# Side-chain changes in a minibinder against an archaeal TrmB domain protein

The surface this binder covers is a mostly hydrophobic patch of helices, edged by strand and loop residues and some polar side chains. It belongs to the transcription regulator TrmB N-terminal domain-containing protein from a Thermoprotei archaeon.

Target sequence: MGEKSMTIPTDENKNKRDIDKLQLIKCIYNLNDLDIKVYKALTELRGATVKELAEKLNYSRSSIQKSLYKLISHKLVERKKILGKRNYKYLYYPLPFTISPEIKKAAKEILGIEL

Starting minibinder, 72 residues: SAAARRREIRRLERTKREIERFYARERRNILRAGRREGLSREEVERRLEALGFKELVKGFKVNFQILVVENQ

Folding the sequences together gives this model.
Amino acid sequence: MGEKSMTIPTDENKNKRDIDKLQLIKCIYNLNDLDIKVYKALTELRGATVKELAEKLNYSRSSIQKSLYKLISHKLVERKKILGKRNYKYLYYPLPFTISPEIKKAAKEILGIEL
Amino acid sequence: SAAARRREIRRLERTKREIERFYARERRNILRAGRREGLSREEVERRLEALGFKELVKGFKVNFQILVVENQ
């Protein structure tokens, strides 16, 4: 995924508008770098298990699970229970990010950013 | 300078933790008041939702400031 350099508005730079969507999500929902990597990986894979994410990202399953719970709490990820041969497993899917009118208003008032 | 930038990020991270502690305490206060005053679940949820939005806005501001400093 190509990343744009994020242009951060100040009073003098309010007309700069190249904000990477993932960086915005990170700021709004107080996410860390792993959370963003997990969200990006889910988008690329179109769904994944904890095992697949841990292997792809080279992180422990425990760290991945913690990140997934956080993303679920912000409704950025959902999970579905899938019955296997002898047990079940969870598949995690990315959800579309939409910005509520309330957050748009706050961004404009506080940061001078039109979202 | 790099040193000044690192100091500012540490200051903002402290502010971030203070925000988290304040809002955690306020959530507990709302829950406690709900039990003491017999508030409906709907009223408690309304208060928690309003508080959560305030926390989100303050957190967003601090996170954006950190991002600004990181990209200097």

The binder's second helix lays F53, L56, V57, F60, F64 and L67 across the patch, which includes target C27, I28, I103, A106, I110 and L111. Binder N63 hydrogen bonds to target N30, as do K16 and E20 from the binder's first helix.

Each effect described here is calculated from a predicted complex, so neither structures nor outcomes are measured. Every mutant is made from the best design so far and compared with it.

## Mutant 1: F60Y and F64Y

Both binder rings gain a hydroxyl. F60 sits among target L24, C27, I28, A107 and L111, while F64 touches target I8, L111 and I113.

The calculation disfavors the pair, and it is dropped. No reliable binding arrangement emerges. Burying a hydroxyl among nonpolar side chains is probably costly, though either position could be responsible.

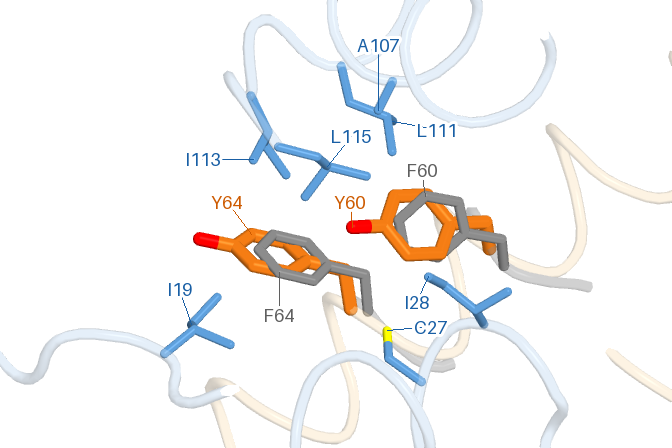
F60Y and F64Y, with old side chains in gray, new ones in orange, and target residues including C27, I28 and L111 in blue. Only one of the repeated predictions is pictured each time, with dashes for its possible hydrogen bonds; only those that persist from model to model count as bonds in the text.

## Mutant 2: K61E

This change reverses the charge of binder K61, which rests against target I110 from the second helix.

It is favored by the calculation and carried forward. E61 keeps target I110 and adds L111. Elsewhere, binder F60 gains target L115 and binder V57 loses target I110. No salt bridge appears, so a small adjustment in packing may explain the gain.

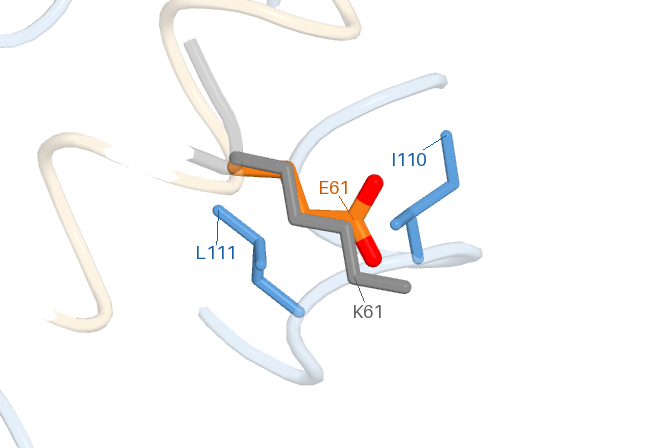
K61E beside target I110 and L111.

## Mutant 3: L56F

Binder L56, which lies against target Y29 and I103, becomes aromatic.

This mutant is disfavored, so leucine stays. The ring keeps target I103 but trades Y29 for I28. Binder V57 shifts from target A106 to I110, and binder L67 picks up target Q23. The extra bulk seems to nudge the helix into a poorer fit.

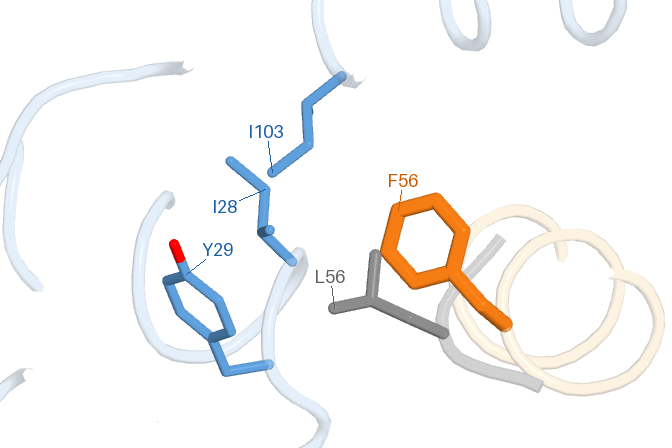
L56F with target I28, Y29 and I103.

## Mutant 4: K16L and N71Y

Binder K16 hydrogen bonds to target N30, and binder N71, at the end of the second helix, only grazes target I8 and T10.

The calculation strongly disfavors the combination, which is discarded. The binder's placement becomes uncertain. Leucine cannot supply lysine's hydrogen bond, and tyrosine may crowd the edge of the site, but these effects cannot be separated.

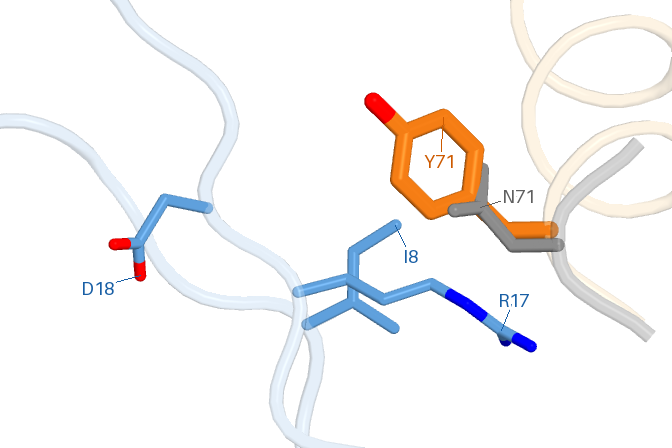
N71Y near target I8, R17 and D18.

## Mutant 5: V57Y and N63K

Binder V57 touches target A106. Binder N63 lies against target C27 and hydrogen bonds to both its backbone and target N30.

Together the changes are heavily disfavored, and neither is kept. With no dependable complex to inspect, the reasons are guesses: tyrosine may be too large for valine's space, and lysine cannot reproduce the geometry of a short amide that both donates and accepts hydrogen bonds.

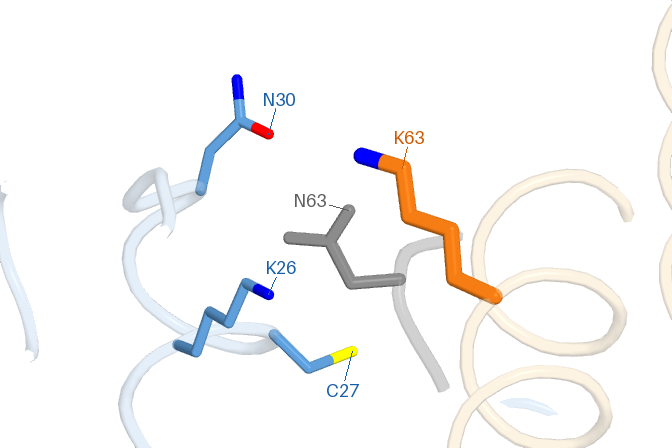
N63K with target K26, C27 and N30.

## Mutant 6: F53Y

A hydroxyl is added to binder F53, which leans on target E102 at one end of the patch.

That alone is strongly disfavored by the calculation, and phenylalanine remains. The prediction no longer settles on a binding mode. Perhaps the hydroxyl must shed water without finding a partner, although the contacts do not explain so large an effect.

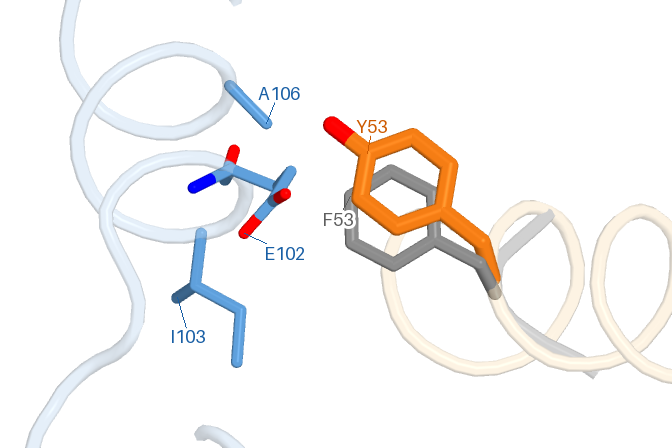
F53Y laid onto the earlier design's pose, with target E102, I103 and A106.

## Mutant 7: V68M

Binder V68, late in the second helix and touching target T10, becomes the longer, more flexible methionine.

The calculation is essentially indifferent, so valine is retained. M68 makes no lasting contact with the target, which suggests that valine's contact contributes little.

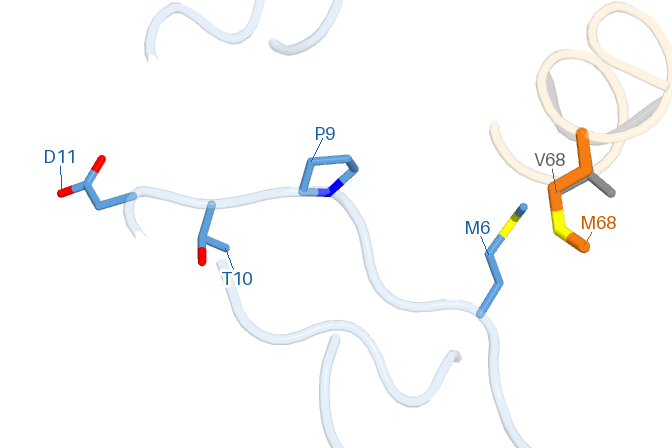
V68M near target M6, P9, T10 and D11.

## Mutant 8: K16Y

Tyrosine replaces binder K16, which reaches from the first helix to hydrogen bond with target N30.

The change is disfavored by a wide margin and set aside. The binder cannot be placed with confidence. Tyrosine can hydrogen bond too, but its rigid ring probably cannot put a donor where lysine does, and the lost charge may also matter.

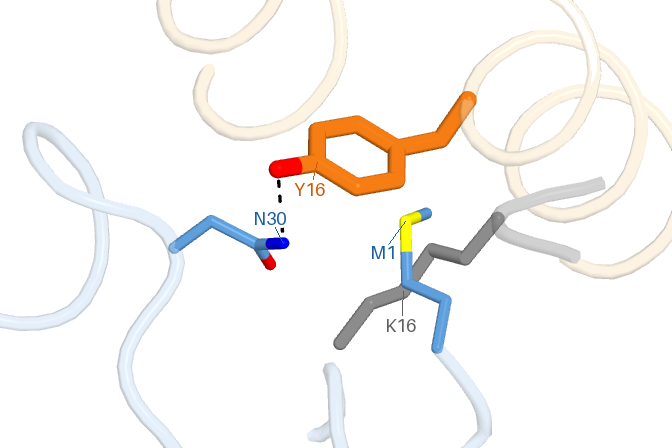
K16Y with target M1 and N30.

## Mutant 9: E61K and V68E

Binder E61, against target I110 and L111, returns to lysine, while binder V68, against target T10, becomes glutamate.

The result is about neutral, and the best design so far stands. K61 touches only target L111, and E68 finds no steady partner. Binder V57 regains target I110 while binder F60 loses target A107. Given mutant 2, E68 may offset the reversal, but the contacts do not show how.

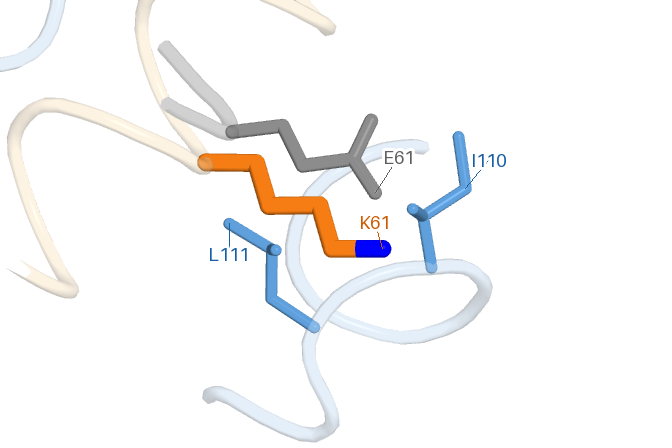
E61K beside target I110 and L111.

## Mutant 10: E61L and N63A

Two polar binder residues become nonpolar: E61, which touches target I110 and L111, and N63, which hydrogen bonds to target C27 and N30.

The calculation comes down heavily against this mutant, so it goes no further. It has no trustworthy docked position. Alanine's inability to replace the amide's hydrogen bonds is a plausible cause, though leucine may contribute.

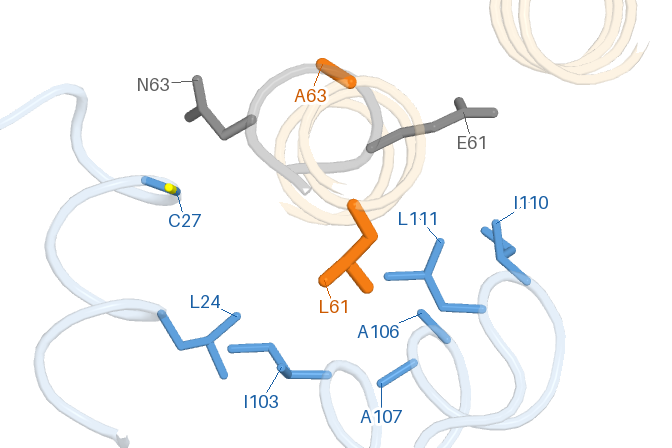
E61L and N63A with target residues including C27, I110 and L111.

## Mutant 11: K16S and N63V

Binder K16 and N63 approach target N30 from different helices, and N63 also bonds to the backbone of target C27.

Replacing both is strongly disfavored, and the originals stay. The modelled complex is unreliable. Serine is likely too short to stand in for lysine, and valine's side chain cannot hydrogen bond.

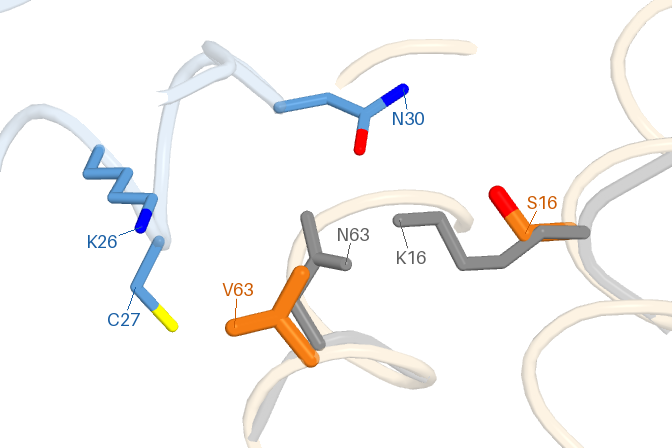
N63V and K16S laid onto the earlier design's pose, with target K26, C27 and N30.

## Mutant 12: E61M and N63W

Methionine replaces binder E61 beside target I110 and L111, and tryptophan replaces binder N63 at target C27 and N30.

This pair is sharply disfavored by the calculation and is not kept. No clear binding geometry results. A bulky indole probably fits poorly where a small amide approaches the target backbone, although the methionine's share is unknown.

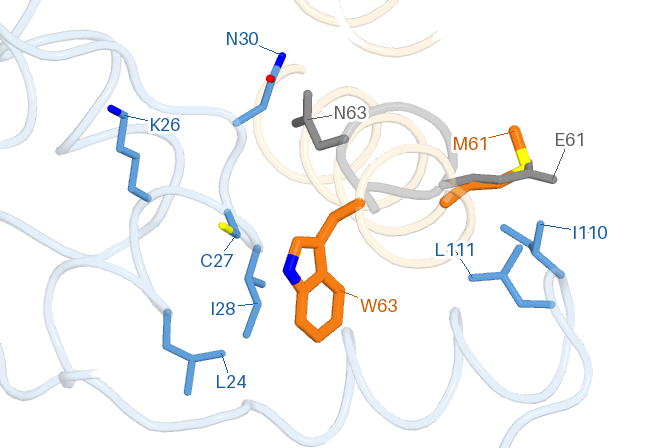
N63W and E61M with target residues including C27, N30, I110 and L111.

## Mutant 13: E20Q and F64W

In the best design so far, binder E20 only brushes target N30, while binder F64 contacts target M6, I8, P9, L111 and I113.

The calculation favors this mutant, and both changes are adopted. Q20 remains marginal at target N30. W64 keeps target M6, L111 and I113 and exchanges I8 and P9 for I19 and C27. The larger ring may fill this hydrophobic area better, but removing the binder's charge at position 20 could also help.

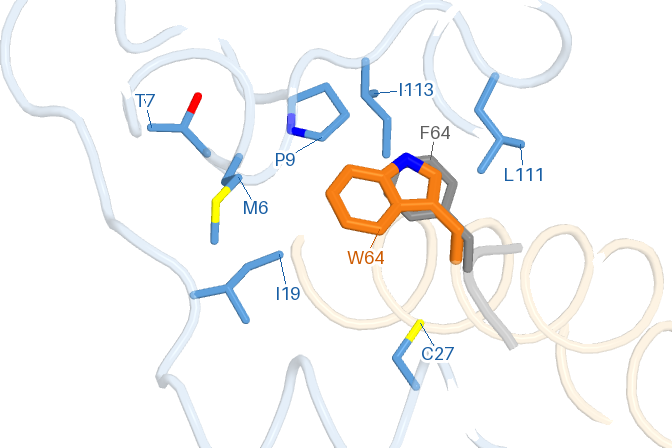
F64W among target residues including M6, I19, C27, L111 and I113.

## Mutant 14: W64L and N71L

Leucine replaces both binder W64, which spans target M6, I19, C27, L111 and I113, and binder N71, now resting on target I8.

The mutant is strongly disfavored and abandoned. Where the binder sits is no longer clear. Leucine presumably cannot cover the area that the indole does, though the second change clouds the attribution.

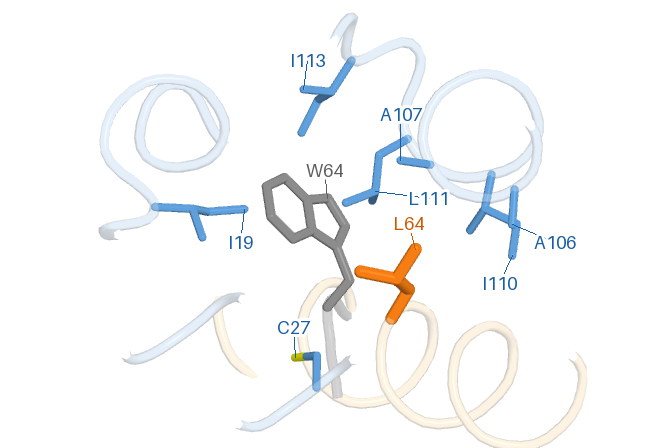
W64L with target residues including I19, C27, L111 and I113.

## Mutant 15: G59I and N71A

Binder G59, in the second helix, has no consistent target contact, and binder N71 touches target I8.

Both changes are carried forward, as the calculation favors the pair. I59 now lies against target N30, A71 skims target T10 and R17, and binder V68 loses a contact with target P9. Added packing may help, as may replacing glycine and asparagine with better helix formers. Neither change is tested alone.

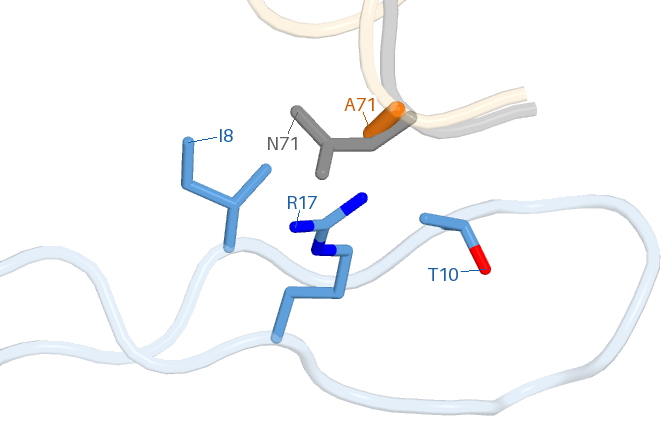
N71A near target I8, T10 and R17.

## Mutant 16: V57L and W64V

Binder V57, on target A106, grows larger. Binder W64, now against target I8, C27, L111 and I113, shrinks.

The calculation disfavors this mutant, leaving the best design so far in place. L57 still meets target A106, whereas V64 scarcely reaches target L111. Lost packing at binder position 64 is the likelier explanation, though it is not isolated.

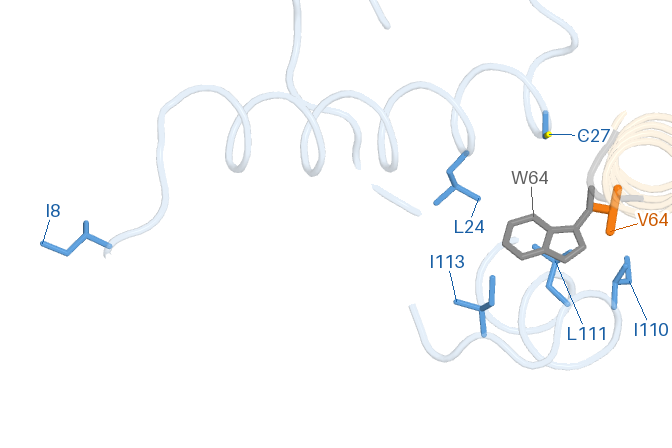
W64V with target residues including I8, C27, L111 and I113.

## Mutant 17: L56S and F60W

Binder L56 contacts target Y29 and I103. One turn along, binder F60 nestles among target C27, I28, A107, L111 and L115.

These changes are heavily disfavored and dropped. The prediction offers no convincing complex. Serine gives up nonpolar surface and tryptophan may overfill the central pocket, and either could account for the result.

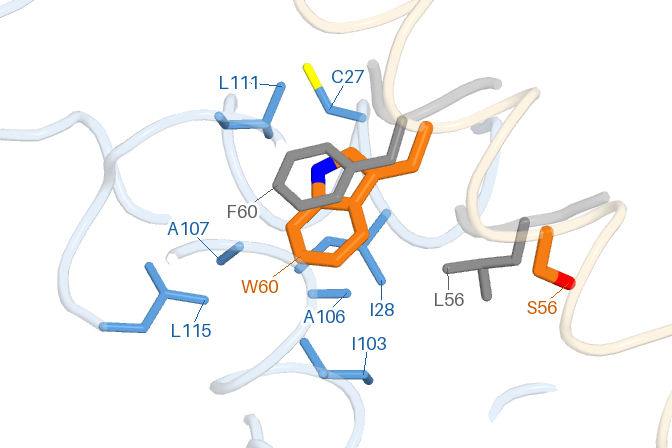
F60W and L56S with target residues including C27, I28, I103 and L111.

## Mutant 18: N63D and W64E

Acids replace binder N63, the hydrogen bond partner of target C27 and N30, and binder W64, which covers target I8, C27, L111 and I113.

The calculation strongly disfavors them, and neither is retained. The binder docks differently, with D63 against target R17 and near the like charge of target D20, while E64 has no stable contact. Aspartate lacks the amide's donor and glutamate suits a hydrophobic patch poorly, which may explain the move.

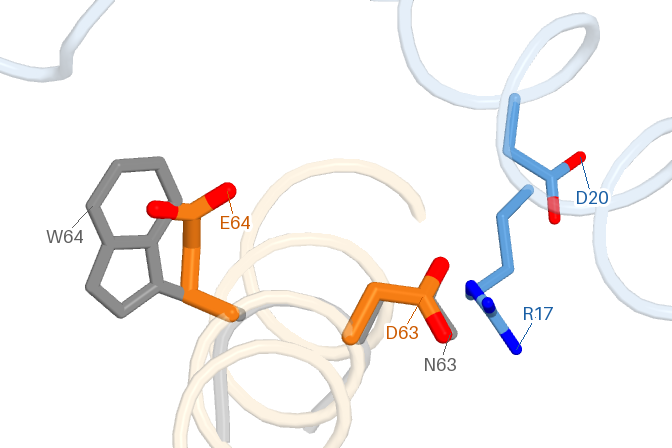
W64E and N63D near target R17 and D20, with the old binder laid onto the new pose.

## Mutant 19: F53Y and W64F

Binder F53, now touching target E102 and I103, gains a hydroxyl. Binder W64, on target I8, C27, L111 and I113, returns to phenylalanine.

This combination is disfavored by a large margin and is not adopted. Y53 loses target I103, and F64 keeps only target L111 and I113. Both losses may matter, and mutant 6 shows that F53Y alone can be costly.

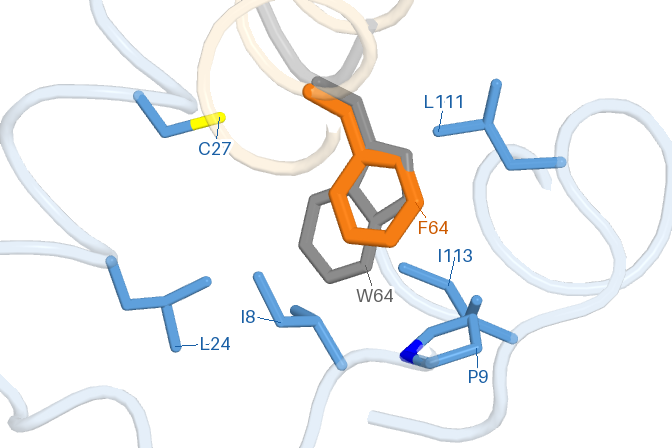
W64F with target residues including I8, C27, L111 and I113.

## The final design and what this target wants

The best design overall is mutant 15, which carries E20Q, G59I, K61E, F64W and N71A. The calculation strongly favors it over the start, and its interface is predicted with confidence.

Final sequence: SAAARRREIRRLERTKREIQRFYARERRNILRAGRREGLSREEVERRLEALGFKELVKIFEVNWQILVVEAQ

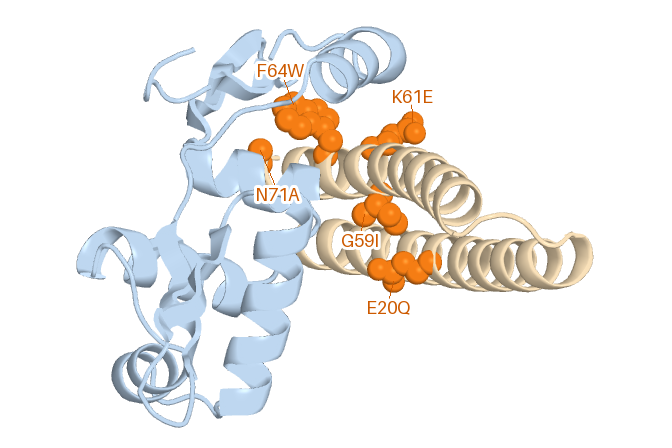
The final complex, with the target in pale blue, the binder in pale orange, and side chains that differ from the start as orange spheres.

The predictions favor a helix with a closely fitted hydrophobic face. Binder F60 occupies the center, between target C27, I28 and L111, and a large aromatic, W64, extends toward target I8 and I113. Binder F53, L56 and V57 cover the area around target I103 and A106.

They also favor keeping the binder's hydrogen bonding side chains: a long lysine at 16 for target N30, and a compact amide at 63 for target N30 and the C27 backbone. Every mutant that replaces either is strongly disfavored, though N63 is never changed alone. Glutamate is preferred to lysine at binder position 61 as a single change, while Q20, W64, I59 and A71 each arrive as half of a favored pair. Binder position 68 appears tolerant.

On the binder, the predictions argue most directly against tyrosine at 16 or 53 and phenylalanine at 56. Paired changes also suggest avoiding a larger or more polar ring at 60, and a small or charged side chain at 64.